Substitutions in a minibinder against pineapple MLP-like protein 423

Our starting design was a 66-residue minibinder whose two helices lay against MLP-like protein 423 from Ananas comosus. All the structures and binding effects described here came from computer prediction, and none from a laboratory test.

The target sequence: MKTMRGEVVLSIPAKKAWEMFTNNEVLSKIEPDMLASAEYIQGDGTPGSLRLFKLGPALHGYVKESMQRIEKVEPGRCMSYRVVGGELRGMYDPYRVTFSFLPVSGKENEQCIAEWKAEFEPVSPAVPPPEKAKEAALGFLKCFERSQLCI

The starting binder: SSSSRRRERDRELERVRSEIFDTLDRLQDRKPRLRRNPSPANERAVAELEAELLALFRRWFSLADQ

Predicted starting complex, target first:
Amino acid sequence: MKTMRGEVVLSIPAKKAWEMFTNNEVLSKIEPDMLASAEYIQGDGTPGSLRLFKLGPALHGYVKESMQRIEKVEPGRCMSYRVVGGELRGMYDPYRVTFSFLPVSGKENEQCIAEWKAEFEPVSPAVPPPEKAKEAALGFLKCFERSQLCI
Amino acid sequence: SSSSRRRERDRELERVRSEIFDTLDRLQDRKPRLRRNPSPANERAVAELEAELLALFRRWFSLADQ
């Protein structure tokens, strides 16, 4: 099992970033060129729920969709899911993603650290680590700070 | 022009992406055969697909960095 991590500092509180991340209506409006829609096919976001991401045109040369089984939710902190469908499932099995939103001490009302972590096994030694997925995830997280969408 | 070069790059990116997934599909069909019957022919077939896949990912990253 291999792991890859990345993080960005956002100029918004962790609570706001979490609320944006867990509200599919808000999430799908942050940057439609990267994430065109997010919806639960089954469930409501609790563990066992099934979520479909349809990626936007900026990512169509890489990944067009991601079907996700929610595995863990720590409200206000992190969500973990396993990718069960889409292009990444064809490259990695398992492929698990954890998004975390951590307050910055002394700046809790101004900033957070948004972390992306992947745990993965390539389906073949010829499949490289998911550097492109990391770049896409961190780039999308950075878009959170430009959004004026409400909590 | 820059817009013509970008369109040409985007078409090649999509072609390489499609070949990656075609090659992954062929590999997924072939690897169980190798596990059941480890033979030089089956080993060569998997190795050739993995070499092709590696070359495709290298080309893809090169195009994506432009």
């Amino acid at each position: 099992m291999k792991t890859m991590r990345g993080e960005v500092v956002l100029s918004i509180p962790a609570k706001k970033a979490w609320e944006m991340f867990t509200n599919n209506e808000v999430l799908s409006k942050i940057e439609p060129d990267m994430l065109a829609s997010a919806e639960y096919i089954q469930g409501d976001g609790t563990p066992g729920s099934l979520r479909l991401f349809k990626l936007g045109p900026a990512l169509h040369g890489y990944v067009k969709e991601s079907m996700q089984r929610i595995e863990k939710v720590e409200p206000g902190r992190c969500m973990s899911y396993r990718v069960v469908g889409g292009e990444l499932r064809g490259m990695y099995d398992p492929y698990r993603v954890t998004f975390s939103f951590l307050p910055v001490s002394g700046k809790e009302n101004e900033q957070c650290i948004a972390e992306w972590k992947a745990e993965f096994e390539p389906v073949s030694p010829a499949v490289p680590p998911p550097e492109k997925a990391k770049e896409a995830a961190l780039g999308f997280l950075k878009c959170f700070e430009r959004s004026q969408l409400c909590i | 022009s820059s817009s013509s070069r970008r369109r040409e790059r985007d078409r090649e990116l999509e072609r390489v992406r499609s070949e990656i997934f075609d090659t992954l599909d062929r590999l997924q069909d072939r690897k169980p055969r190798l596990r059941r019957n480890p033979s030089p022919a089956n080993e060569r077939a998997v190795a050739e697909l993995e070499a092709e896949l590696l070359a495709l990912f290298r080309r893809w990253f090169s195009l994506a960095d432009q």

On the binder's first helix, Glu14 formed a salt bridge with target Lys64, and Arg17 formed one with target Glu87. Binder Phe21 rested against target Glu87 and Met91, and binder Lys31 hydrogen-bonded to the backbone of target Val123. On the second helix, Glu50, Leu53, Phe57 and Phe61 lined the target loop running from Ser124 to Pro128, while binder Trp60 reached target Gly61 and Tyr62. Each new design was compared with its parent, the best design up to that point.

1. We begin with F57L, which replaced a second-helix phenylalanine resting on target Val127 and Pro128. This substitution in the binder was predicted to weaken binding greatly, and the starting design remained the parent. The variant could not be placed on the target with confidence. Leucine is hydrophobic too, but it probably could not cover the loop as the broad aromatic ring had.

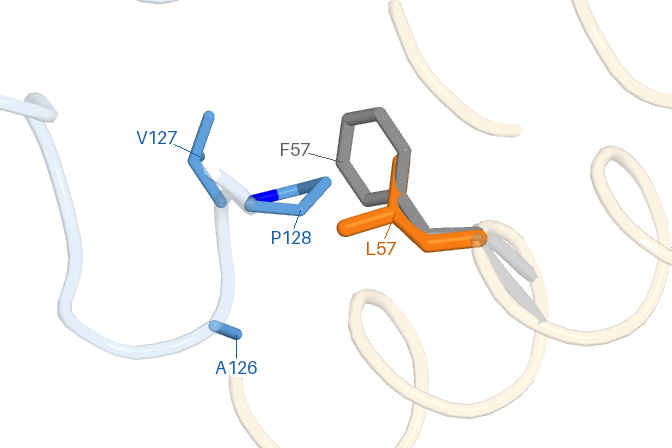
F57L laid onto the parent's pose beside target Ala126, Val127 and Pro128, with the old side chain in gray, the new one in orange and the target's residues in blue. Each close-up shows one of several predicted models, with close polar atoms joined by dashes; the text goes by what most predictions agree on, which may be fewer bonds.

2. L54R changed a second-helix leucine that only grazed target Ala126. The variant showed better predicted binding and became the parent. Arg54 now packed against that alanine, as did binder Glu50. Arginine's longer side chain may have reached the loop more easily while leaving its charged tip in water.

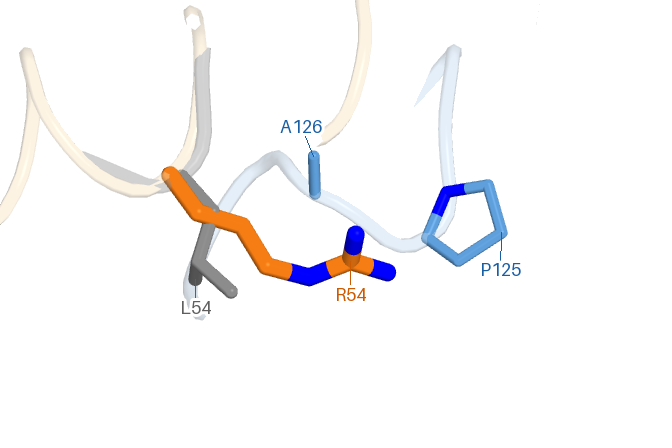
L54R with target Pro125 and Ala126.

3. L24I/D25R altered neighbors on the first helix: Leu24 lightly brushed target Gly90, Met91, Val123 and Val127, while Asp25 had no consistent contact. The modelled complex held together about as tightly as the parent's, and the pair was not kept. Ile24 brushed the same residues and Arg25 found no partner, which may explain why even a charge reversal mattered so little.

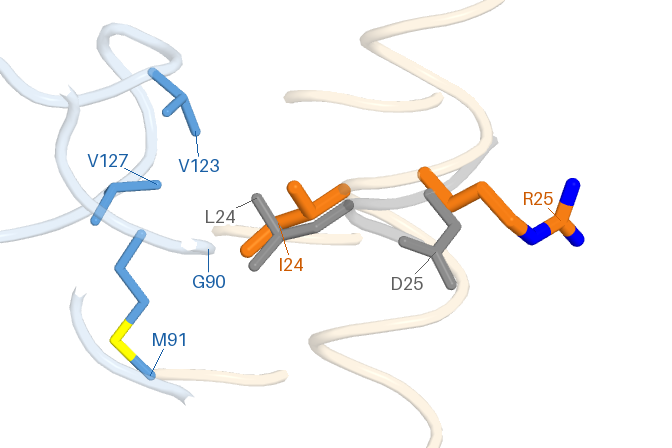
L24I/D25R with target Gly90, Met91, Val123 and Val127.

4. R33Q removed the charge from a first-helix position that made no lasting contact with the target. With R33Q, the computed affinity stayed about where it was, so the parent stood. The glutamine did not engage the target either, as one would expect of a position outside the interface.

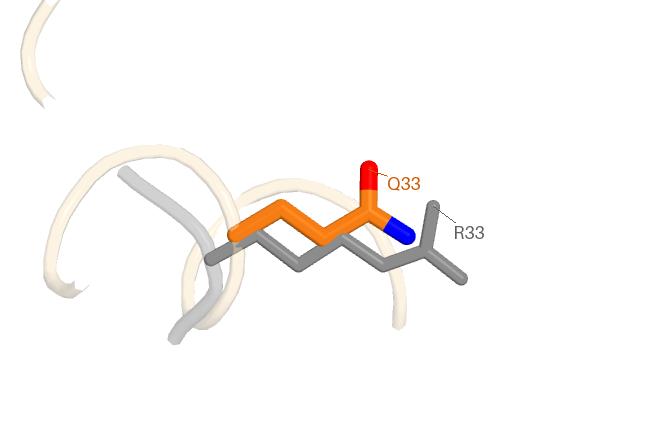
R33Q, with no target residue near enough to be drawn.

5. F57L came up again, now in the parent carrying Arg54, where Phe57 lay against target Met91 as well as Val127 and Pro128. It was a large predicted loss for binding and was discarded. Once more, no reliable placement emerged. The added packing at binder position 54 apparently could not make up for the missing ring.

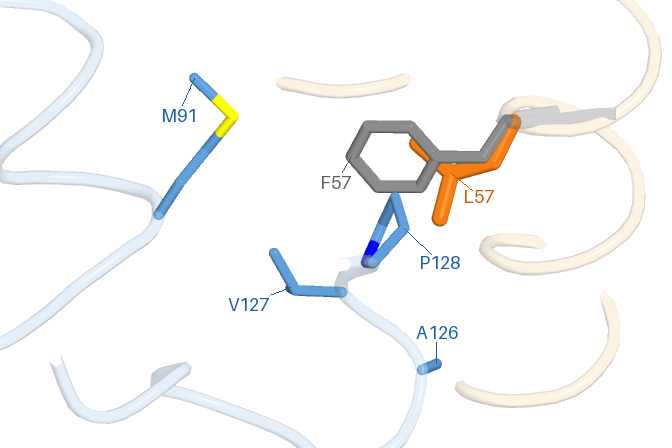
F57L laid onto the parent's pose, with target Met91, Ala126, Val127 and Pro128.

6. F57P put proline in place of that same phenylalanine, over target Met91, Val127 and Pro128. When it was introduced into the parent, predicted binding was severely weakened, and it was dropped. The binder sat differently, with Pro57 against target Leu52, Glu65 and Met67. Proline offers no aromatic surface and lacks the backbone NH that a helix uses for hydrogen bonding, so either could have undone the original fit.

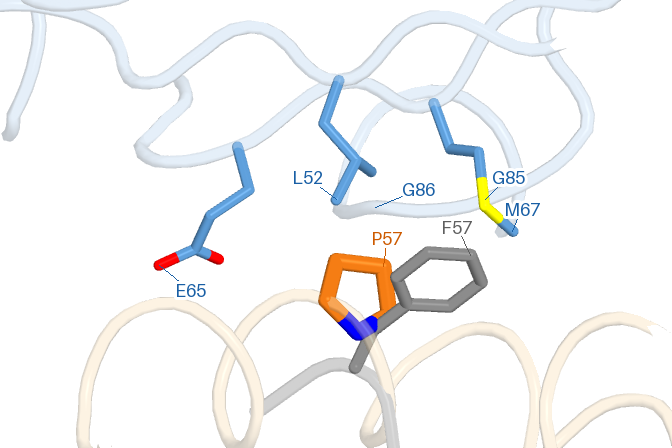
F57P with the parent laid onto the new pose, near target Leu52, Glu65 and Met67.

7. Back on the first helix, F21N replaced the ring that lay against target Glu87 and Met91. This substitution sharply weakened modelled binding and was not retained. There was no trustworthy arrangement from which to read new contacts, but a small polar amide is probably a poor partner for the greasy side chain of methionine.

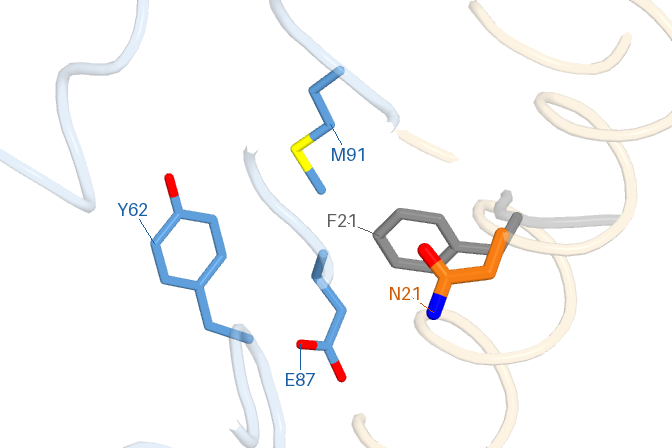
F21N with target Tyr62, Glu87 and Met91.

8. F21A cut the same side chain, which covered target Glu87 and Met91, down to a methyl group. The variant showed far poorer predicted binding, and the parent stayed. It too lacked a dependable position on the target. Since alanine is nonpolar and suits a helix, the likeliest problem shared with asparagine was the loss of the large ring.

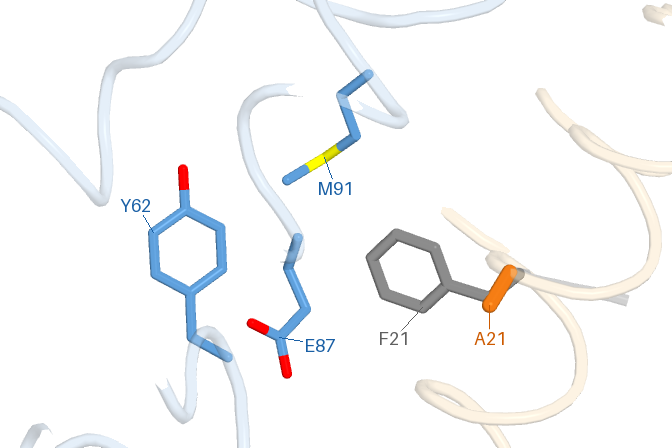
F21A laid onto the parent's pose, with target Tyr62, Glu87 and Met91.

9. L13I/R36E changed two first-helix residues: Leu13, which just reached target Gly61, and Arg36, which had no regular partner on the target. The complex was predicted to be tighter than the parent's, and both substitutions were carried forward. Ile13 settled against target Gly61, while Glu36 remained uninvolved. Isoleucine branches closer to the backbone and may fit better over the exposed glycine, but neither substitution was tried alone, so the credit cannot be assigned.

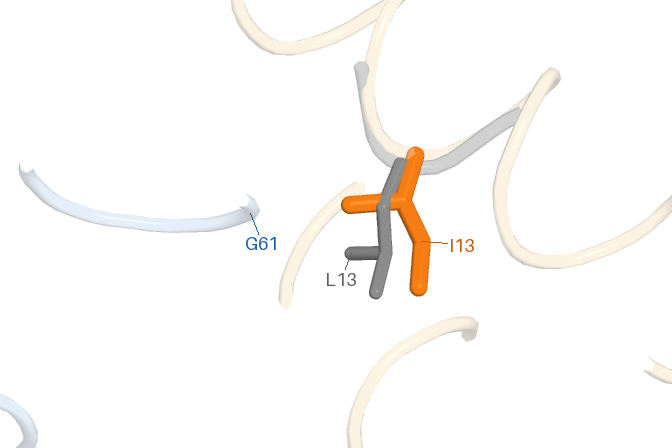
L13I with target Gly61.

10. R17K changed a first-helix arginine that lay across target Gly61, Tyr62, Lys64 and Glu87. It had hydrogen-bonded to the Tyr62 backbone and paired with Glu87, while sitting near the like charge of Lys64. With R17K, the predicted affinity rose, giving a new parent. Lys17 kept the salt bridge and the hydrogen bond, and added a hydrogen bond to the backbone of target His60. Elsewhere, binder Phe21, Trp60 and Phe61 gained packing against target Gly90, Met91 and Tyr62, respectively. The slimmer lysine may have let these aromatic residues settle closer.

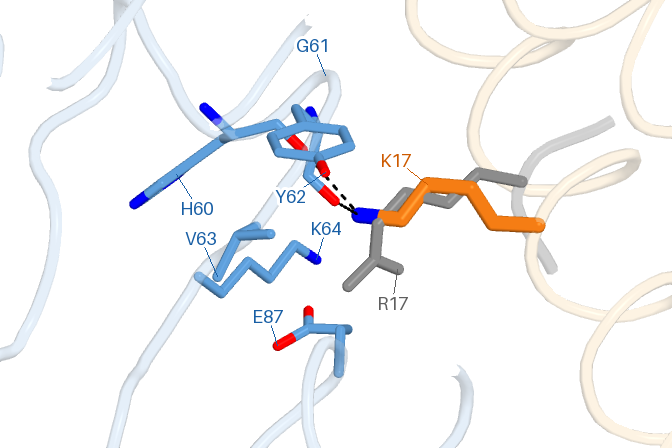
R17K with target His60, Gly61, Tyr62, Val63, Lys64 and Glu87.

11. A64L enlarged an alanine near the end of the second helix that scarcely met target Lys132. It was a computed gain for binding and passed into the parent. Leu64 nestled against target Gly61, Tyr62 and Lys132. Binder Lys17 also gained packing with target Gly61, although binder Phe61 lost its packing with target Tyr62. The leucine probably filled space that alanine had left open between the tyrosine ring and the hydrocarbon stem of the target's lysine.

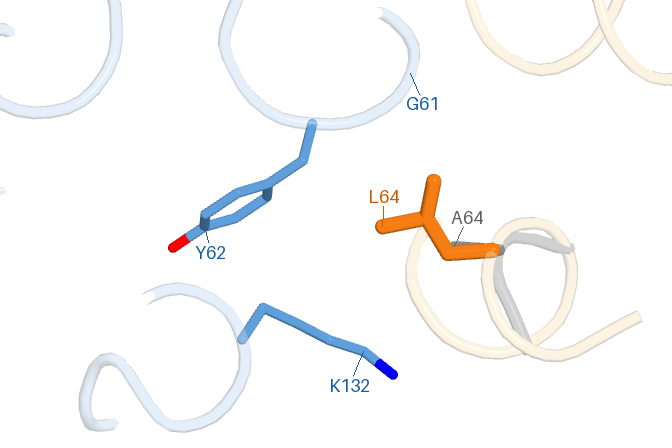
A64L with target Gly61, Tyr62 and Lys132.

12. F57Y added a hydroxyl to the binder ring that sat on target Met91, Val127 and Pro128. When it entered the parent, modelled binding was greatly weakened, and the design was set aside. No convincing complex was found. Aromatic character alone was therefore not enough: the hydroxyl may have been crowded, or buried without a hydrogen-bond partner. Taken with leucine and proline, this suggested a close fit to phenylalanine itself.

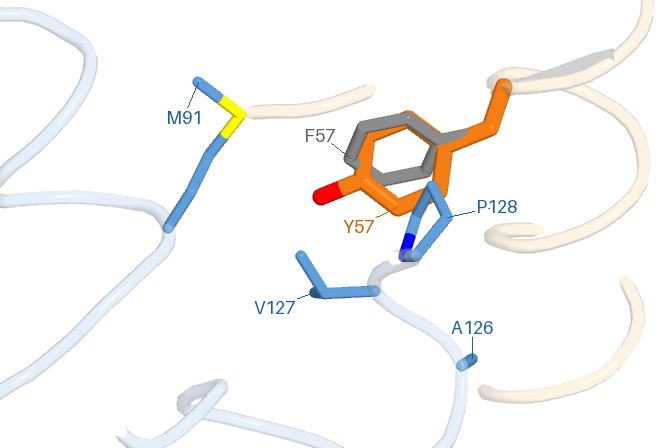
F57Y laid onto the parent's pose, with target Met91, Ala126, Val127 and Pro128.

13. E50Q neutralized a second-helix glutamate that leaned on target Ala126. This substitution was predicted to weaken binding by a wide margin and was not adopted. The binder took up a different position, with Gln50 touching and hydrogen-bonding to target Asp33. Glu50 had formed no salt bridge with the target, so its contacts do not explain so large an effect.

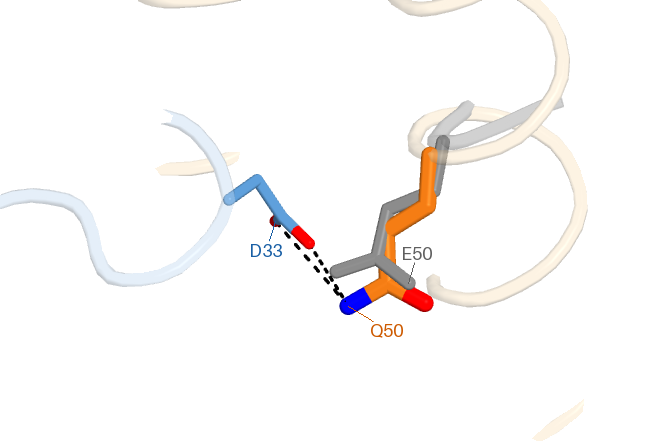
E50Q with the parent laid onto the new pose, beside target Asp33.

14. L24M/R54K involved both helices. Leu24 had skimmed target Gly90, Met91, Val123 and Val127, and Arg54 had rested on target Ala126. The variant showed much poorer computed binding, and the parent was kept. In a changed pose, Met24 met target Glu31 and Met34, and Lys54 met target Pro57. Either the more flexible methionine or the loss of arginine's packing might have unsettled the original arrangement, and this design cannot separate them.

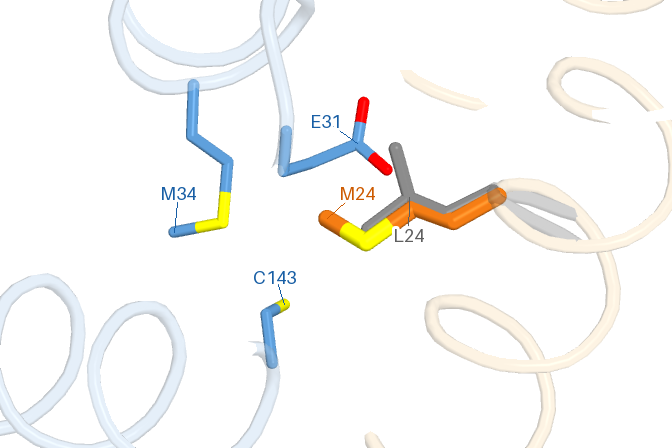
L24M with the parent laid onto the new pose, near target Glu31, Met34 and Cys143.

15. E14L replaced the first-helix glutamate that formed a salt bridge with target Lys64. The complex was predicted to be about as tight as the parent's, and the substitution was left behind. Leu14 only brushed target His60. Binder Lys17 shifted its packing from target Gly61 to Glu87, and binder Asp65 came near the like charge of target Glu135. The lost salt bridge apparently contributed little on balance, as is common for charge pairs exposed to water.

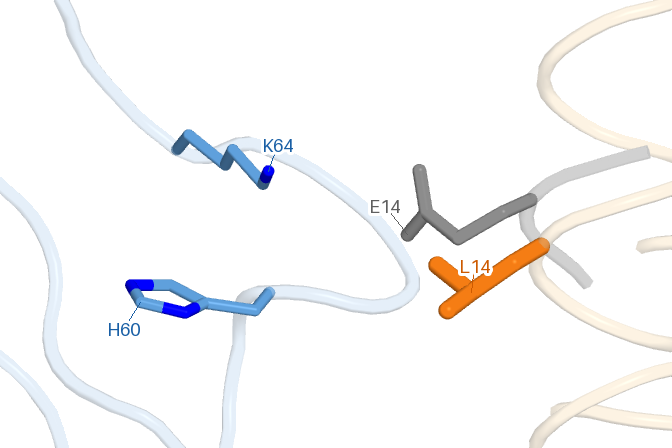
E14L with target His60 and Lys64.

16. L27I exchanged a first-helix leucine, in glancing contact with target Ser124, for its isomer. With L27I, the expected affinity was essentially unchanged, and the parent stayed. Ile27 made the same faint contact, so the branching of this side chain probably had little to act on.

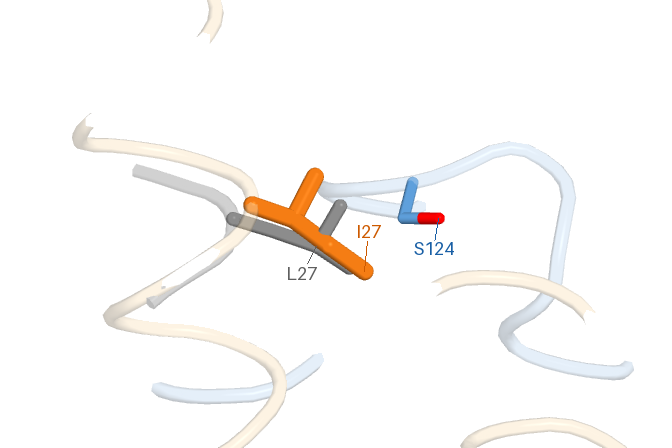
L27I with target Ser124.

The best design overall was design 11, which carried L13I/R17K/R36E/L54R/A64L. It was predicted to bind far better than the starting design, and its interface was modelled with confidence.

The final binder: SSSSRRRERDREIERVKSEIFDTLDRLQDRKPRLRENPSPANERAVAELEAELRALFRRWFSLLDQ

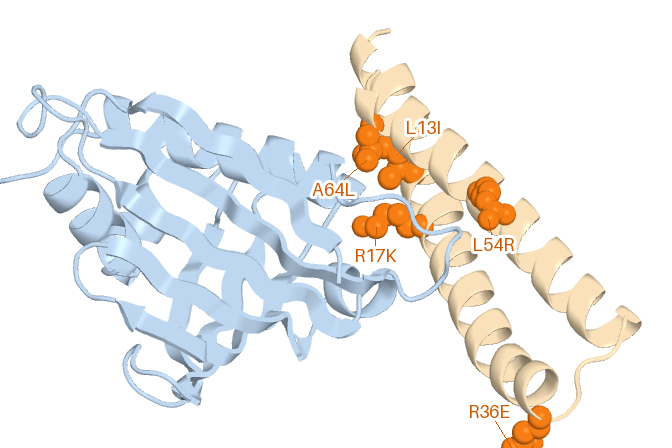
The whole final complex, with the target in pale blue, the binder in pale orange and the side chains that differ from the start as orange spheres.

So what does this target want from a binder? The predictions favored an aromatic core, with binder Phe21 over target Glu87, Gly90 and Met91, and binder Phe57 against target Met91, Val127 and Pro128. Binder Trp60 and Phe61 extended that surface toward target Tyr62 and Lys132, binder Leu53 rested on target Ala126, and binder Asp65 paired with target Lys132, although none of these four was varied.

Around the core, the predictions preferred lysine to arginine at binder position 17, where it could reach target Glu87 and the backbone of target His60 and Tyr62. They also favored longer side chains at two positions that had been just within reach: arginine at binder position 54, against target Ala126, and leucine at binder position 64, against target Gly61, Tyr62 and Lys132. Binder Ile13 and Glu36 were supported only as a pair, while E14L, L24I/D25R, L27I and R33Q made little predicted difference.

The changes to avoid, by these predictions, were shrinking binder Phe21, replacing binder Phe57 even with tyrosine, turning binder Glu50 into glutamine, and combining L24M with R54K. Overall, they favored leaving both phenylalanines and Glu50 in place and improving the fit around them.